Tuning a nanobody against a glutaredoxin domain

A tyrosine sits on the target's first beta strand, offering a flat aromatic ring and a hydroxyl that can donate or accept a hydrogen bond. The target is a glutaredoxin domain-containing protein from a Candidatus Nanogingivalaceae bacterium, and the binder is a nanobody. All structures and binding changes here come from computation, with nothing measured in the lab.

Target sequence: MAKVVYVYTKPNCVQCRMVKRYLDNKKIPFIEINIENDEDVINFLKGQGISSAPAIFYGETDKNNGLLLENATNFTGNNQNELKKLVEFFE

Starting nanobody: EVQLVESGGGLVQPGGSLRLSCTASGMVSRIILMGWYRQAPGNQRELAATISSKGTKKYADSVKGRFTISRDKNTVYLQMNSLKPEDTAVYYCHLLTWPSSRYLYFYWGQGTQVTVSS

Modelled complex:
Amino acid sequence: MAKVVYVYTKPNCVQCRMVKRYLDNKKIPFIEINIENDEDVINFLKGQGISSAPAIFYGETDKNNGLLLENATNFTGNNQNELKKLVEFFE
Amino acid sequence: EVQLVESGGGLVQPGGSLRLSCTASGMVSRIILMGWYRQAPGNQRELAATISSKGTKKYADSVKGRFTISRDKNTVYLQMNSLKPEDTAVYYCHLLTWPSSRYLYFYWGQGTQVTVSS
Repeated sequence: MAKVVYVYTKPNCVQCRMVKRYLDNKKIPFIEINIENDEDVINFLKGQGISSAPAIFYGETDKNNGLLLENATNFTGNNQNELKKLVEFFE
Repeated sequence: EVQLVESGGGLVQPGGSLRLSCTASGMVSRIILMGWYRQAPGNQRELAATISSKGTKKYADSVKGRFTISRDKNTVYLQMNSLKPEDTAVYYCHLLTWPSSRYLYFYWGQGTQVTVSS
């Protein structure tokens, strides 16, 4: 099973850039998804109770590269406590 | 099971052009985005371009104005113009799907080499 990080971003977002830089510095690969004007992405985030960027999801995938969202950890913003937990998950 | 088949890489002189294509086959569900990441020797894989299901395009700053991403159903294309030696990398097709279920699925191609050399 693989470990994955998704980072949902928007344009001109300082916290988004800080999170990406932090993950890059820790050598943690992530998949960036821009949420600008994309109804499918916006509806997904709303369904998860998320209304701000950056939104981060991480966890282990199943054998089919699926991430079960009930088992994934998510948080928003340049949250240093949550980012530390994410790094420890990848250790 | 979904498979990504890439093509279009090769050797080109600086200033030249290449067009990459990638087709997703198999049981492809709702697509969130398709795109291209690239990895040069000794570097981490980085975004080159993505296109969402609604047609929203995103490019790395280093390729803006030179690369154009487009999509036709399950096939994504990357038109690469004004190529530079720093564009030399293996280019990986990427697919992110979000079926109506509680899952996110991601897929990677095997990669296609692009070499820009005088």

Residues are numbered sequentially along each chain, not by an antibody scheme. Each trial adds mutations to the baseline, the best nanobody so far. The starting baseline has no reliably predicted position on the target.

Trial 1 evaluates L33A/L104G/F106Y. This binder is predicted to bind more weakly than the baseline. The mutations trim leucines from CDR1 and CDR3 and add a hydroxyl to a CDR3 ring. Less hydrophobic surface may be the cost, but neither design docks convincingly enough to tell.

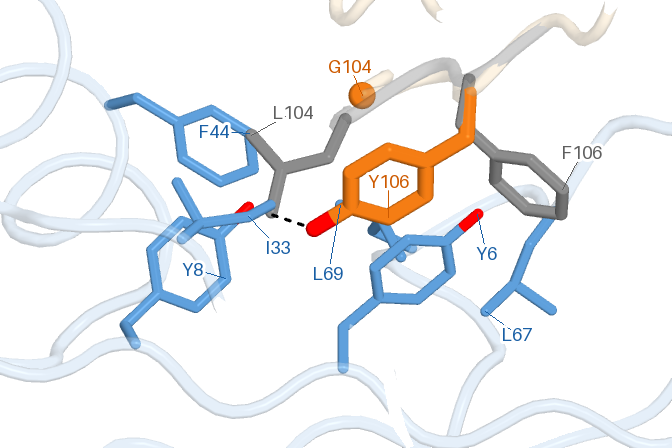
F106Y and L104G near target Tyr6, Phe44 and Leu67, with the old binder laid onto the new pose; old side chains are gray, new ones orange and target residues blue. Dashes in these pictures mark polar contacts in a single prediction; the description keeps to bonds found in a majority of the models.

In trial 2, the R30T/S52I variant's modelled grip is looser than before. CDR1 loses a positive charge, and a small CDR2 hydroxyl gives way to a branched hydrocarbon. The placement remains uncertain, so contacts cannot explain the decline.

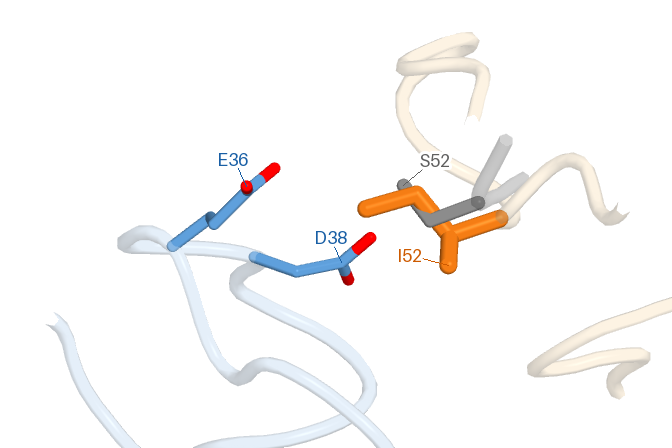
S52I with target Glu36 and Asp38.

Predicted affinity for L104S/F106Y, in trial 3, stays about the same. Both mutations make CDR3 more polar, and no dependable binding arrangement emerges.

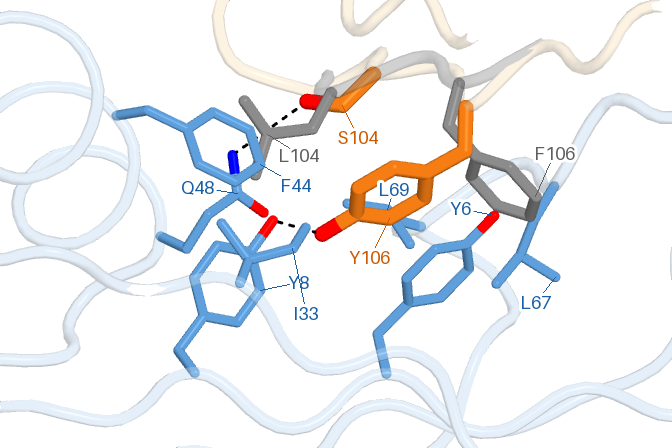
F106Y and L104S near target Tyr6, Phe44 and Leu69, with the old binder laid onto the new pose.

Trial 4 evaluates K54D/W98F, which is expected to bind about as strongly as the baseline. Reversing a charge in CDR2 and shrinking an aromatic side chain in CDR3 leaves the nanobody without a defined site.

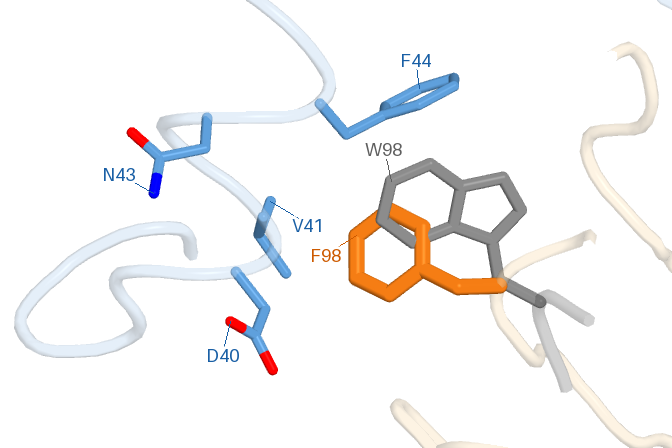
W98F with target Asp40, Val41, Asn43 and Phe44.

In trial 5, K54G/R102Y has a looser predicted grip. CDR2 and CDR3 each lose a positive charge. That might matter against an acidic surface, though the docking is too uncertain to support a specific cause.

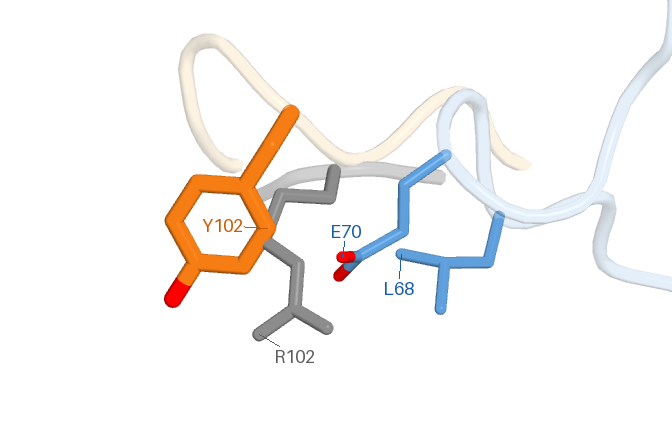
R102Y with target Leu68 and Glu70.

Computed affinity for K54D/Y105I, in trial 6, is essentially unchanged. The CDR2 charge reversal now accompanies an aromatic-to-aliphatic swap in CDR3, and again there are no trustworthy contacts to compare.

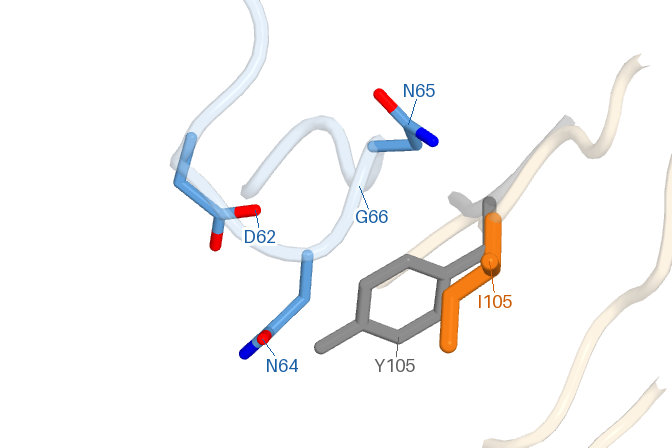
Y105I with target Asp62, Asn64, Asn65 and Gly66.

Trial 7 evaluates R30N/S53L, and predicted binding roughly matches the baseline. CDR1 trades a charge for a neutral amide, while CDR2 gains a hydrophobic side chain. A tie between poorly placed designs says little about what either position needs, and the starting sequence remains the baseline.

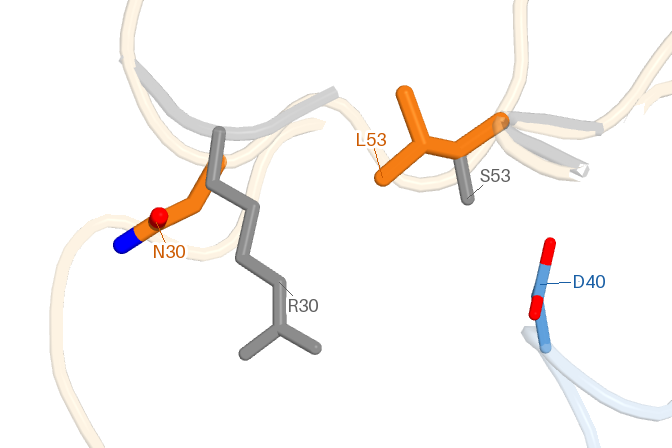
S53L and R30N near target Asp40, with the old binder laid onto the new pose.

In trial 8, the K54R/Y105Q/F106Y variant's modelled grip is much tighter than before, and it becomes the baseline. The nanobody now takes up a defined position. Its Arg54, in CDR2, lies against target Glu36 and Asp38, an acidic setting that suits a positive side chain. In CDR3, Gln105 hydrogen-bonds to the backbone of target Asn64 and rests against that residue and Gly66. Binder Tyr106 packs against target Val4, Ile31, Thr61 and Asn65, and its backbone pairs with that of Asn65.

Such backbone pairing can hold a loop in register along a target strand. F106Y did not settle the binder in trials 1 or 3, however, where Leu104 also changed, so the credit belongs to these three mutations as a group.

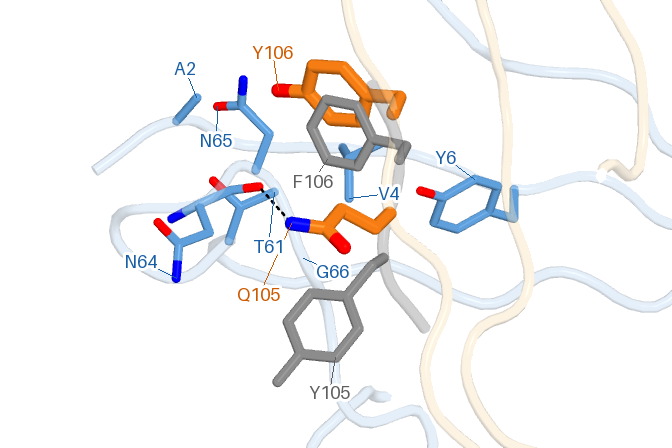
F106Y and Y105Q with target Val4, Thr61, Asn64, Asn65 and Gly66.

Predicted affinity for R30E/L96I, in trial 9, goes down. Binder Arg30 forms salt bridges with target Asp38 and Asp40, whereas glutamate, which those acids should repel, makes no lasting contact. In CDR3, Leu96 touches target Tyr6 and Ile33, and isoleucine shifts to Ile31 and Ile33. The nanobody picks up contacts with target Glu32 and Ile33 elsewhere but loses packing at Val41 and Asn64. The charge reversal is a plausible cause, although it is not tested alone.

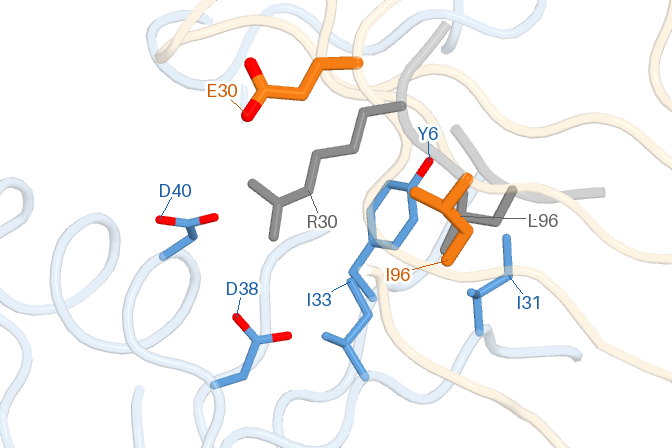
L96I and R30E with target Tyr6, Ile31, Ile33, Asp38 and Asp40.

Trial 10 evaluates R54G/L96D/Q105L. This binder is predicted to bind far more weakly, and its placement becomes unreliable. Glycine removes the side chain that lay against target Glu36 and Asp38, aspartate puts a charge where leucine met target Tyr6 and Ile33, and Leu105 lacks the amide that can bond to the target backbone at Asn64. With so much changed together, no single mutation can be blamed.

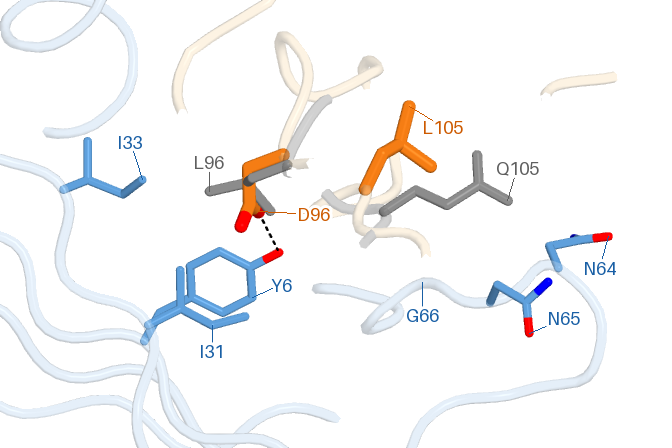
L96D and Q105L with target Tyr6, Ile31, Ile33, Asn64 and Gly66.

In trial 11, L96I/Q105N has a much looser computed grip and also loses its defined position. Asparagine keeps glutamine's amide but is one carbon shorter, so it may not reach the backbone of target Asn64. Since the nanobody stayed docked with L96I in trial 9, suspicion falls on binder position 105, where both length and polarity may matter.

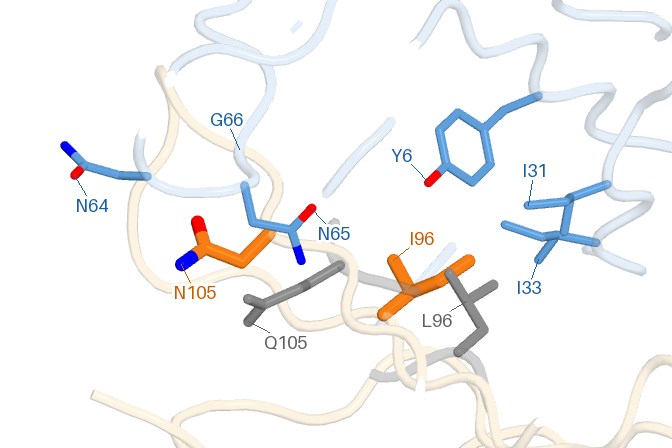
L96I and Q105N with target Tyr6, Ile33, Asn64, Asn65 and Gly66.

Predicted affinity for R30K/Y103L, in trial 12, drops sharply. Binder Lys30 keeps the salt bridge to target Asp40 but not the one to Asp38. In CDR3, Leu103 still packs against target Gly66, Leu67 and Leu68, yet loses the tyrosine's hydrogen bond and packing with Asp62. Packing at target Val41 and Asn64 also disappears. Keeping charge or hydrophobicity seems insufficient when the original side chains reach additional partners.

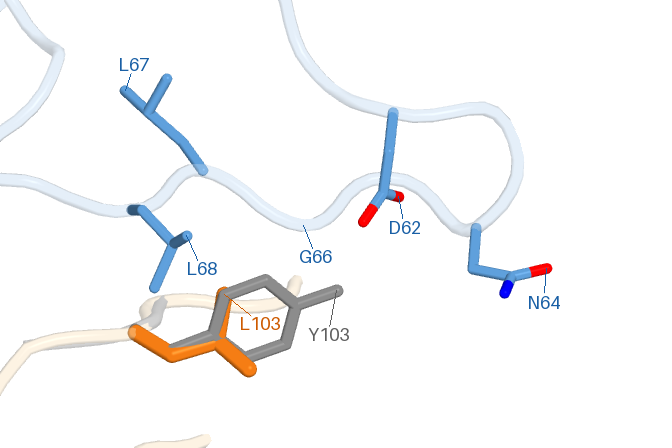
Y103L with target Asp62, Gly66, Leu67 and Leu68.

Trial 13 evaluates L33Y/R54F, which is expected to bind far more weakly than the baseline. Binder Leu33 only grazes target Glu32, while the tyrosine packs against target Ile33 and hydrogen-bonds to the backbone of Asn34. Binder Phe54 keeps contact with target Asp38 but loses Glu36. A neutral ring may suit those acids poorly, or the larger CDR1 residue may strain the fit. Either way, new contacts do not guarantee a better design.

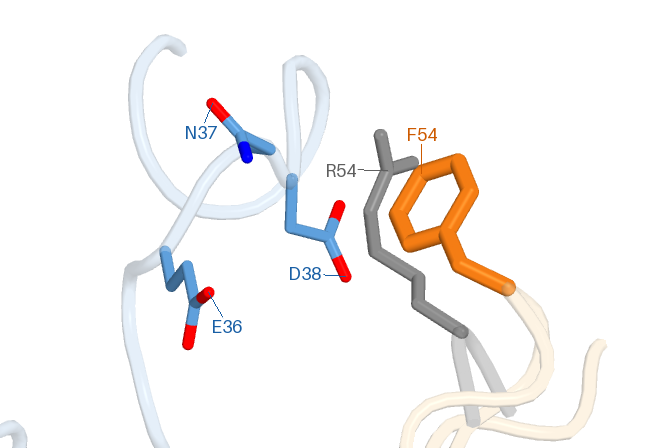
R54F with target Glu36, Asn37 and Asp38.

In trial 14, the modelled grip of S52F/L104Y/Y106R is much looser, and the binder no longer docks convincingly. Phenylalanine cannot replace the hydrogen bond from binder Ser52 to target Glu36. Binder Leu104 had fitted against target Tyr6 and Leu69 while pairing backbones with Leu67, and tyrosine may be too bulky there. Arg106 brings a charge to where a ring met target Val4 and Ile31. Any of these could unsettle the interface.

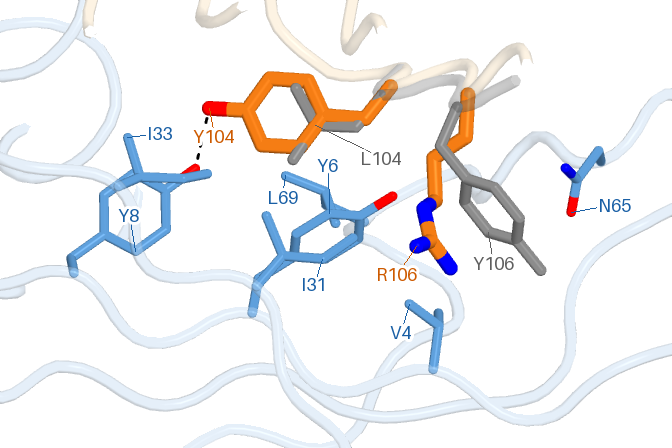
L104Y and Y106R with target Val4, Tyr6, Ile31, Asn65 and Leu69.

Predicted affinity for K58N/S101P, in trial 15, goes up, and both mutations join the baseline. In CDR2, Lys58 forms a salt bridge with target Glu32 but also sits near the like charge of target Lys20. Asparagine hydrogen-bonds to Glu32 and packs against target Asn34, plausibly keeping a partner while relieving repulsion. Binder Ser101 only brushes target Phe44, and proline makes no stable contact, so any benefit from it might come through stiffening CDR3. The framework also engages further: binder Tyr37 bonds to the backbone of target Glu32, and binder Gln44 meets target Ile28 and Pro29.

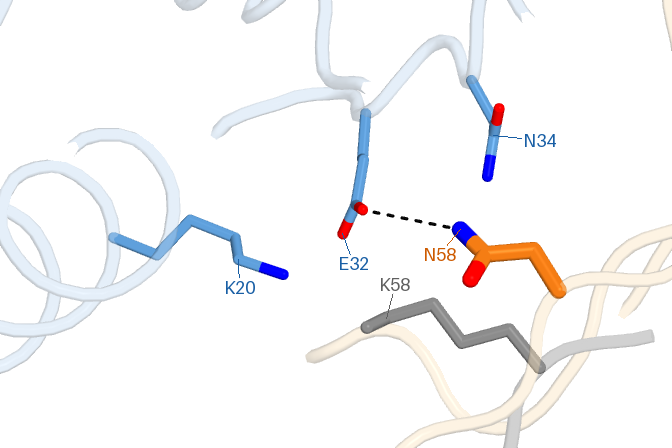
K58N with target Lys20, Glu32 and Asn34.

Trial 16 evaluates V28I/L96D. This binder is predicted to bind more strongly than the baseline and replaces it. Neither valine nor isoleucine at CDR1 position 28 holds a contact with the target. Binder Asp96 gives up leucine's packing against target Ile33 but stays against Tyr6 and gains a hydrogen bond to it. Elsewhere, binder Ile32, Thr56 and Leu104 gain packing with target Ile33, Asn34 and Phe44 respectively, while Gln105 loses its packing against target Asn64.

The tyrosine hydroxyl may give the aspartate the polar partner it needs, though V28I could contribute indirectly. L96D also appeared in trial 10, which suggests that the loss there came from its companion mutations or from the different background.

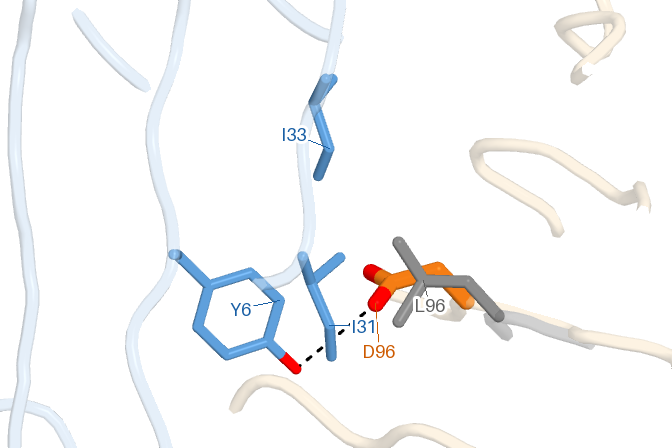
L96D with target Tyr6, Ile31 and Ile33.

The best design overall carries V28I/K54R/K58N/L96D/S101P/Y105Q/F106Y. Its modelled interface is confident, and its predicted binding is far stronger than that of the start.

Final nanobody: EVQLVESGGGLVQPGGSLRLSCTASGMISRIILMGWYRQAPGNQRELAATISSRGTKNYADSVKGRFTISRDKNTVYLQMNSLKPEDTAVYYCHLDTWPSPRYLQYYWGQGTQVTVSS

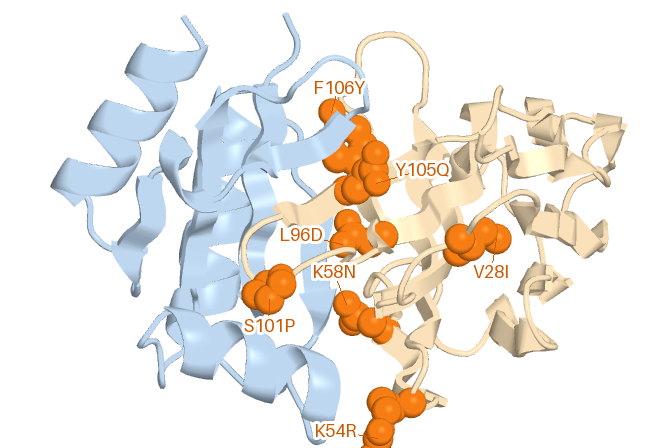
The whole final complex, with the target pale blue, the binder pale orange and side chains that differ from the start as orange spheres.

Against this target, the predictions favor a CDR3 that runs along target residues 64 to 69, with binder Arg102, Leu104 and Tyr106 pairing backbones with Leu69, Leu67 and Asn65. Its side chains work best as a tyrosine at 103 reaching target Asp62, a leucine at 104 against Tyr6, Phe44 and Leu69, a glutamine at 105 bonding to the Asn64 backbone, and an aromatic ring at 106 over Val4 and Ile31. Binder Asp96 complements the hydroxyl of target Tyr6, and binder Trp98 covers target Phe44.

The target's acidic patch favors hydroxyls and positive charge. In the final model, binder Ser52 and Ser53 hydrogen-bond to target Asp38 and Asp40, and binder Arg54 forms a salt bridge with target Glu39. Arginine at binder position 30 is also worth keeping, although its earlier salt bridges are absent from that model. A neutral amide at 58 suits target Glu32 beside Lys20, while CDR1 and framework side chains cover target Ile31 to Ile33.

The predictions argue against an acid at binder position 30, bulky hydrophobic groups at 52 or 54, a shorter or nonpolar residue at 105, and changes to the side chains at 103, 104 and 106. These cautions come from combined mutations, so they are firmer for the combinations than for any one position.